The target is a DUF1659 domain-containing protein from Veillonella.

Target sequence: MADVAVKEVVKIQIRLDLGDKKVKNISIGIVNPELTNDDFEEVGQAVATLCAFPYKDVVRIETTTVAPQA

Starting antibody Fv, numbered sequentially along each chain: VH: QVQLVQSGGGVVQPRRSLRLSCAASGFTFSDYMMHWVRQAPGKGLEWVAVIGGRFLITYYADSVKGRFTVSRDNSKNTLYLQMNSLRAEDTSVYYCARGVTPPGSYGSPYSYFDTWGQGTLVTVSS VL: QPVLTQPPSASGSPGQRVTISCSGSSSNIGRAPVNWYQQLPGTAPKLLIYSNNKRASGVPDRFSGSKSGTSASLAISGLQSEDEAVYYCAAASESVDDGRVFGGGTKLTVL

Predicted structure:
Amino acid sequence: MADVAVKEVVKIQIRLDLGDKKVKNISIGIVNPELTNDDFEEVGQAVATLCAFPYKDVVRIETTTVAPQA
Amino acid sequence: QVQLVQSGGGVVQPRRSLRLSCAASGFTFSDYMMHWVRQAPGKGLEWVAVIGGRFLITYYADSVKGRFTVSRDNSKNTLYLQMNSLRAEDTSVYYCARGVTPPGSYGSPYSYFDTWGQGTLVTVSS
Amino acid sequence: QPVLTQPPSASGSPGQRVTISCSGSSSNIGRAPVNWYQQLPGTAPKLLIYSNNKRASGVPDRFSGSKSGTSASLAISGLQSEDEAVYYCAAASESVDDGRVFGGGTKLTVL
């Protein structure tokens, strides 16, 4: 029996290039934690096409909760 | 051939709900962002909503935010617009549209609507 | 009210050249490419020009687009009766919540 449960929450922020070393953040809420870095790039680049600023990069924010199983 | 075929319009009373459908064919539906654009009678085009292809990220115009929900079923190649709390000013022809970017321009603000549905009229009146 | 400004109408005789202007700001046309859509009477819009000056598939080369600063222009040479339509410019803006901002449309009449 597994005696530890793991919950992972992954959020991403897409950063758009404003020039002069400035960025605009677009926050994407909780995403599938199984997504790869290539998937995050794809999301970031796709969302950037909706906006008048070009894509710069994406920031992955992980929160991992480890707790005993009930 | 790329096609978008719409259905679900009609006449409805204020504060009621209506759901529009847009059936896609001729392309890999899940690869494309899909949009809703509306046009009030005798007026210009107004963007309404977008939904991402694989990751289902959504954005809405302020005029519909909180009342409209865009969704899609990639297994059925169908885009939906759920319209709740309808108002007289929502009376429009609603178009679905496929968003694309030119090759080599991904990640830049180059996207455009290369294919549109035929439009469906939604009339909100007493 | 439309974010991009277009003249409400334009006209020309067959064979003439007409231009349709589209005026925006640094927050849209000044940063993002302009697209043009043609809407024939009673039909859905159709992509005409993308990326400022590139013609969509099947669009004759008598249609051309340009952009300078915060303004764009659609030119139609060799005007034909089937060009009678409403023409819309569009661009992204600084906010994803704006989606695409459109001009108010220019109704072209072929005399």

None of these antibodies has been made or assayed, so every structure and binding effect here is a prediction.

What does heavy I57L/Y110H do to the starting design?

Prediction: Binding is expected to stay about the same, and the start remains the reference. In CDR-H2, leucine keeps isoleucine's contact with target I28 and adds V43. In CDR-H3, histidine gives up tyrosine's faint touch on target T49, while light V96 loses target C51. These small shifts may cancel out.

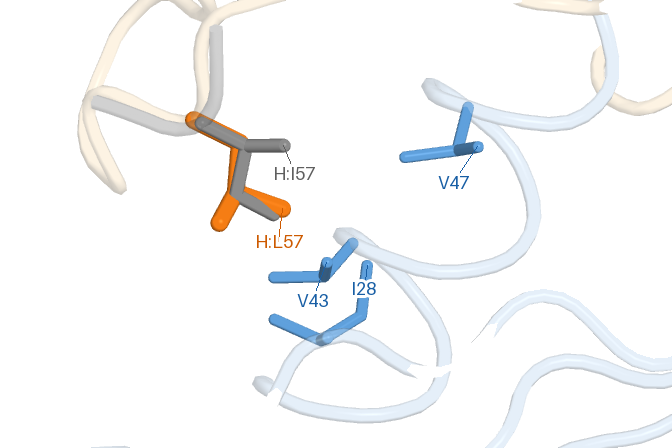
Heavy I57L beside target I28, V43 and V47, with the old side chain gray, the new one orange and target residues blue. Throughout, dashed lines are the polar contacts of just the one model drawn; the discussion ignores those that don't recur across predictions.

How does heavy F55L/P109L fare?

Prediction: Predicted binding is far weaker, and the mutant cannot be placed reliably on the target. In the reference, heavy F55 lies across target L35, D39, E42 and V43, and heavy P109 rests on target A52. Both rings are gone, so this mutant alone cannot tell us which matters.

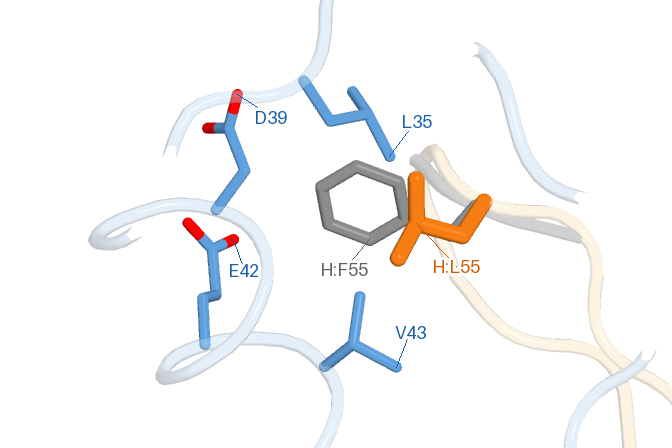
Heavy F55L, overlaid on the reference pose, with target L35, D39, E42 and V43.

What about light A32D, in CDR-L1?

Prediction: This mutation is predicted to impair binding severely, leaving no dependable model of the complex. The alanine sits against target A52. Aspartate is larger and charged, and is probably costly to bury against a nonpolar loop.

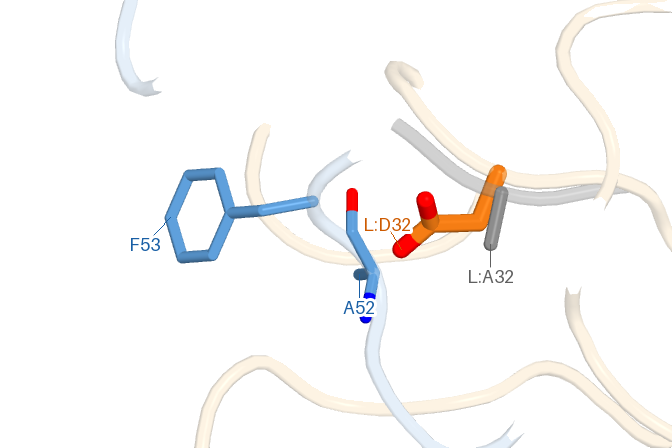
Light A32D, overlaid on the reference pose, with target A52 and F53.

What happens with light S93F, in CDR-L3?

Prediction: Predicted binding is much weaker, and the mutant's position on the target is uncertain. The serine shares a backbone-to-backbone hydrogen bond with target A52. Phenylalanine has the same backbone groups, but its ring may prevent such a close approach.

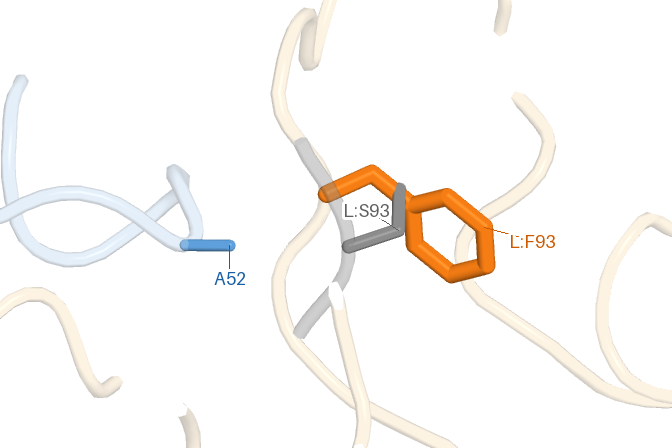
Light S93F with target A52.

And heavy P109M on its own?

Prediction: It is predicted to impair binding greatly, with no reliable pose emerging. Proline both touches target A52 and constrains CDR-H3, and a longer, flexible side chain may crowd the site or loosen the loop. The earlier P109L could have had the same effect.

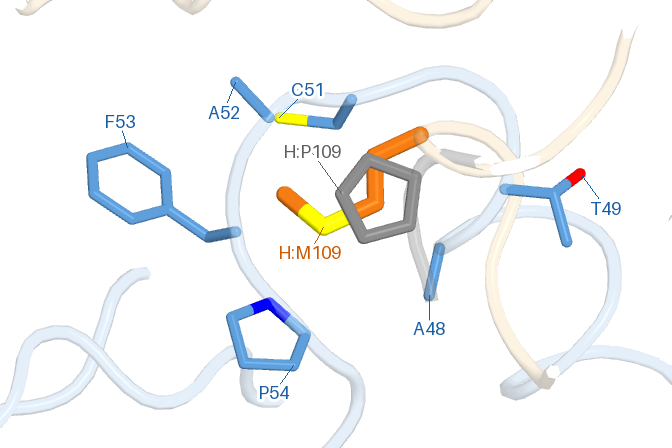
Heavy P109M, overlaid on the reference pose, with target A48, T49, C51, A52, F53 and P54.

What does heavy G52L do in CDR-H2?

Prediction: G52L is predicted to improve binding, and this mutant becomes the reference. Glycine makes no lasting contact, whereas leucine reaches A46 on the target's helix. It likely fills an empty space above that small residue with hydrophobic surface.

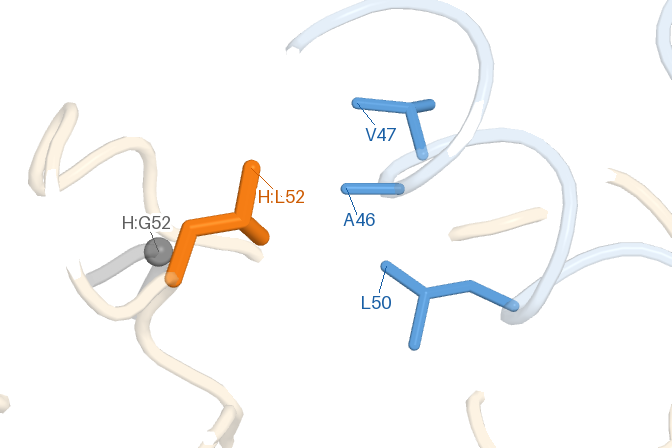
Heavy G52L with target A46, V47 and L50.

How does heavy Y59K/Y106D compare?

Prediction: Predicted binding is weaker, so the reference stands. Heavy Y59 lies on target V47 and L50, while lysine only grazes I26, S27, I28 and L50. Heavy Y106 covers target Q45, A46 and T49, while aspartate holds no steady contact. Neighboring contacts shift too. Charge near the hydrophobic patch around target L50 is a plausible cost, though the two mutations cannot be separated.

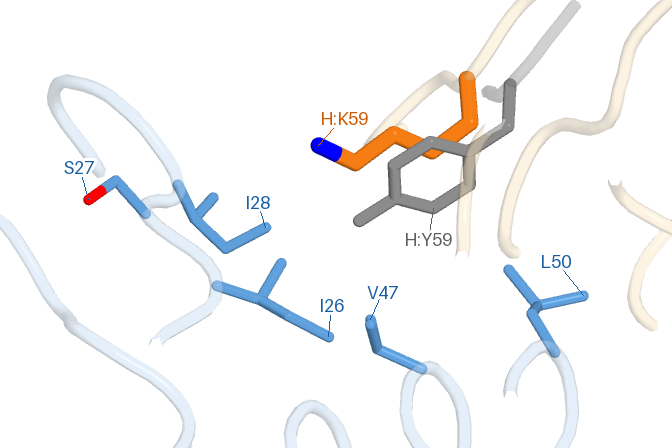
Heavy Y59K with target I26, S27, I28, V47 and L50.

What follows from reversing a CDR-L1 charge with light R31E?

Prediction: The reversal is predicted to impair binding and is dropped. Glutamate touches target A52 and F53 just as arginine does. Elsewhere, light A92 loses target A52 and light V96 gains target I26. These contacts offer no clear explanation.

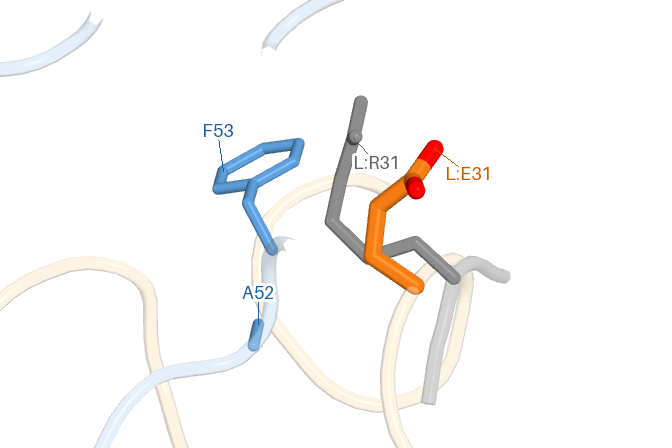
Light R31E with target A52 and F53.

What if heavy P109S is paired with light V96L?

Prediction: Predicted binding is weaker, and neither mutation is kept. Serine loses proline's contact with target A52 and only skims T49. In CDR-L3, leucine trades valine's contact with target C51 for I26, V47 and L50. Heavy S111 gains a backbone hydrogen bond with target T49, but light R100 loses its bond to the target L50 backbone. Losing the proline may again be the cost.

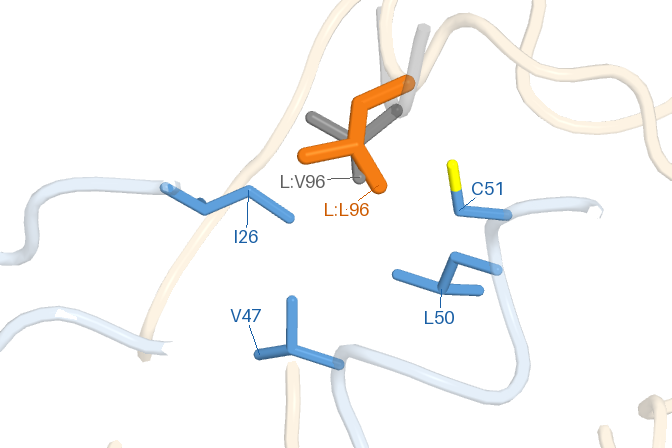
Light V96L with target I26, V47, L50 and C51.

How about heavy Y106P with light S93T?

Prediction: The pair is predicted to improve binding, giving a new reference. Proline gives up tyrosine's contacts with target Q45, A46 and T49, apart from a brush with Q45. Threonine keeps the backbone hydrogen bond to target A52. Meanwhile, heavy L52 gains target V47 and light V96 gains target L50. A stiffer CDR-H3 or closer seating could be responsible, but neither mutation is isolated.

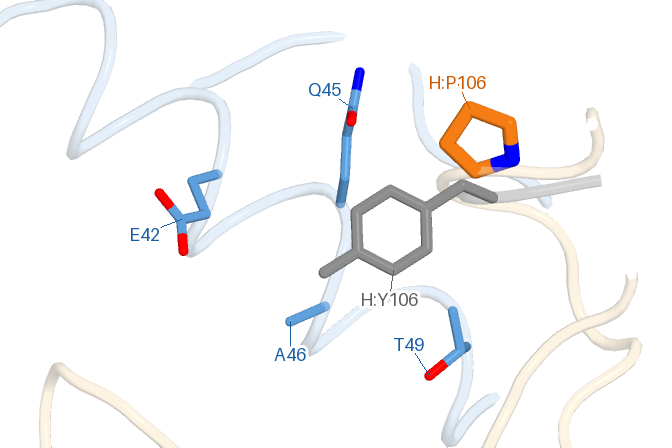
Heavy Y106P with target E42, Q45, A46 and T49.

What does heavy Y59F/G99W bring?

Prediction: Predicted binding is stronger, and both mutations join the reference. Without tyrosine's hydroxyl, F59 keeps target V47 and L50 and adds the strand residues I26 and I28. In CDR-H3, where glycine had no steady contact, tryptophan lies against target T49 and L50 and hydrogen-bonds to T49. Heavy T101 and S111 lose their contacts with that threonine. Wider hydrophobic coverage probably outweighs this, with the credit belonging to the pair.

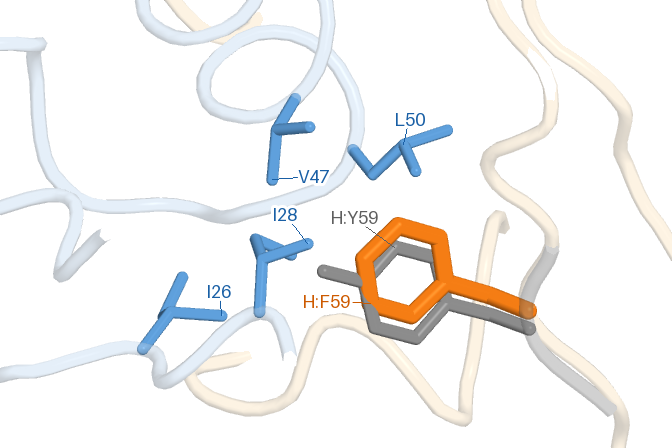
Heavy Y59F with target I26, I28, V47 and L50.

What is the effect of light R31S?

Prediction: Little change in binding is predicted, and the reference keeps arginine. Serine loses target F53 and only brushes A52, so arginine's contacts appear dispensable. That suggests R31E suffers from the added negative charge rather than from losing arginine.

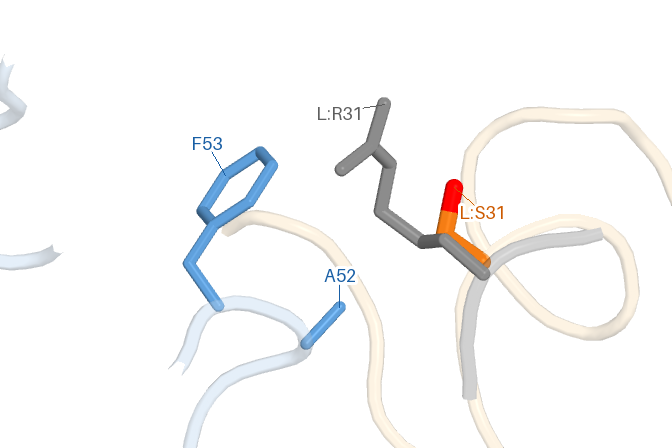
Light R31S with target A52 and F53.

What about heavy F55E?

Prediction: Predicted binding is roughly unchanged, so the reference stays. Glutamate still reaches target L35 and V43 but loses the acidic D39 and E42, and heavy R54 loses its salt bridge to target D39. The contacts do not explain why this costs so little, but the ring is evidently not essential in the model.

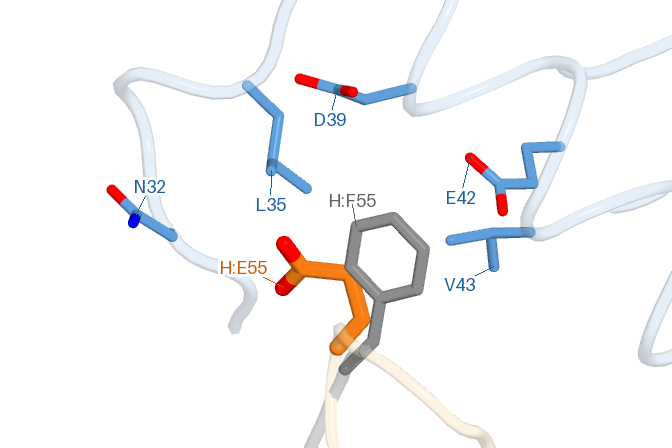
Heavy F55E with target N32, L35, D39, E42 and V43.

Where does heavy I57W/W99N leave things?

Prediction: It is predicted to impair binding and is set aside. W57 extends isoleucine's contacts with target I28 and V43 to I12 and V31. N99, however, loses tryptophan's hydrogen bond and its cover of target L50, only grazing T49. Heavy S111 regains its bond to the target T49 backbone. Losing W99 is a likely cost, though W57 could also fit poorly.

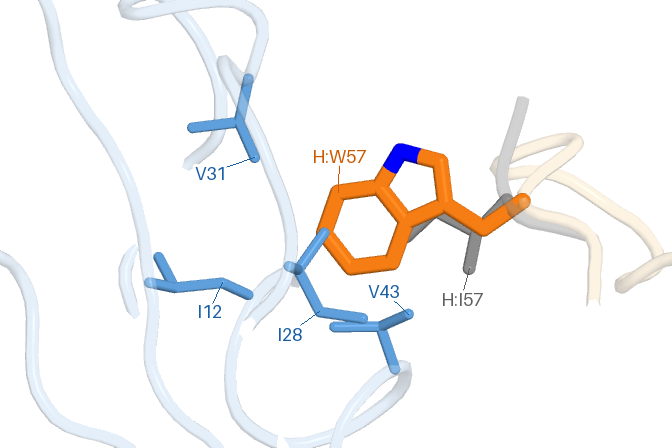
Heavy I57W with target I12, I28, V31 and V43.

How does heavy M33Y, in CDR-H1, perform?

Prediction: Predicted binding is weaker, so methionine stays. Methionine touches target A46 and L50, while tyrosine keeps only A46, and heavy L52 loses target V43 and V47. The rigid ring seems to disturb a spot that a flexible side chain fits.

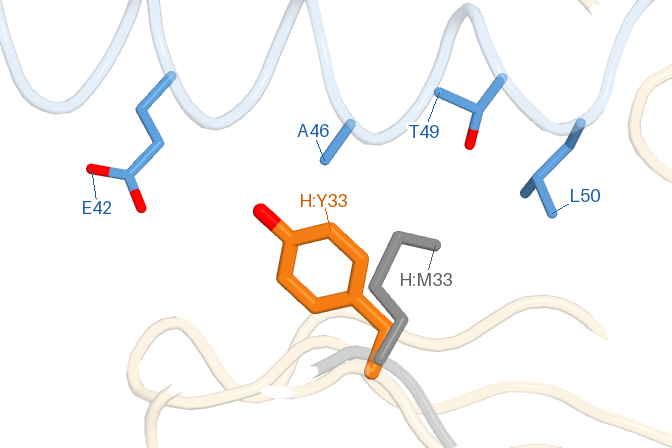
Heavy M33Y with target E42, A46, T49 and L50.

What does heavy F55L do alongside light T93D?

Prediction: This combination is predicted to impair binding and is not kept. Leucine retains target D39 and V43 but loses L35 and E42. Aspartate loses threonine's backbone hydrogen bond to target A52, and light R31 and A32 also leave A52. Light D97 gains a salt bridge and light E94 a hydrogen bond, both with target K24. Since position 55 tolerates glutamate, disruption around target A52 is the likelier cause.

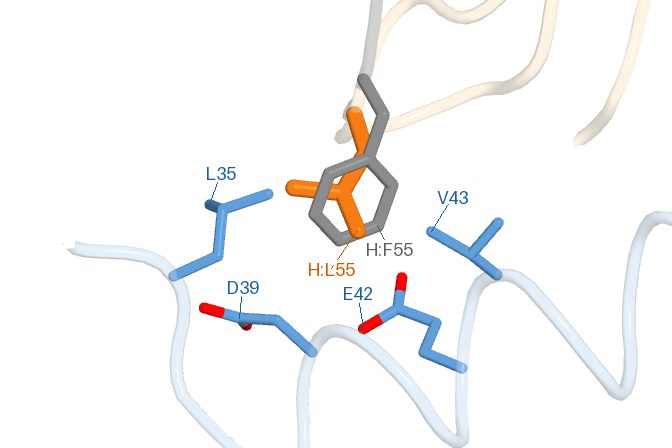
Heavy F55L with target L35, D39, E42 and V43.

The best design overall carries heavy G52L/Y59F/G99W/Y106P and light S93T. Its modelled interface is confident, and its predicted binding is far stronger than the start's.

Final sequence: VH: QVQLVQSGGGVVQPRRSLRLSCAASGFTFSDYMMHWVRQAPGKGLEWVAVILGRFLITFYADSVKGRFTVSRDNSKNTLYLQMNSLRAEDTSVYYCARWVTPPGSPGSPYSYFDTWGQGTLVTVSS VL: QPVLTQPPSASGSPGQRVTISCSGSSSNIGRAPVNWYQQLPGTAPKLLIYSNNKRASGVPDRFSGSKSGTSASLAISGLQSEDEAVYYCAAATESVDDGRVFGGGTKLTVL

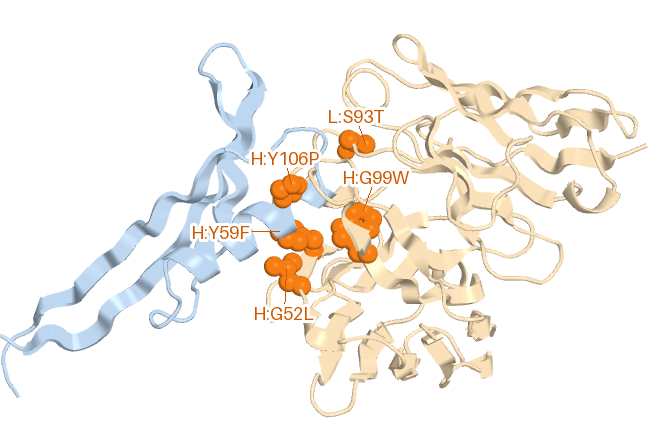
The final complex, with the target pale blue, the binder pale orange and side chains that differ from the start as orange spheres.

The predictions favor hydrophobic cover over target V43, A46, V47 and L50, extending to I26 and I28. Flexible heavy M33 and aliphatic L52 supply it, together with aromatic F59 and W99, which arrived as a pair. W99 also hydrogen-bonds to target T49. At the edge, heavy R54 pairs with target D39 and E42, while heavy 55 and light 31 allow some variation.

Around target A52, the predictions favor compact side chains: proline at heavy 109, alanine at light 32, and serine or threonine at light 93 with its backbone hydrogen bond intact. They argue against bulk at heavy 109 or light 93, tyrosine at heavy 33, and acidic residues at light 31, 32 and probably 93.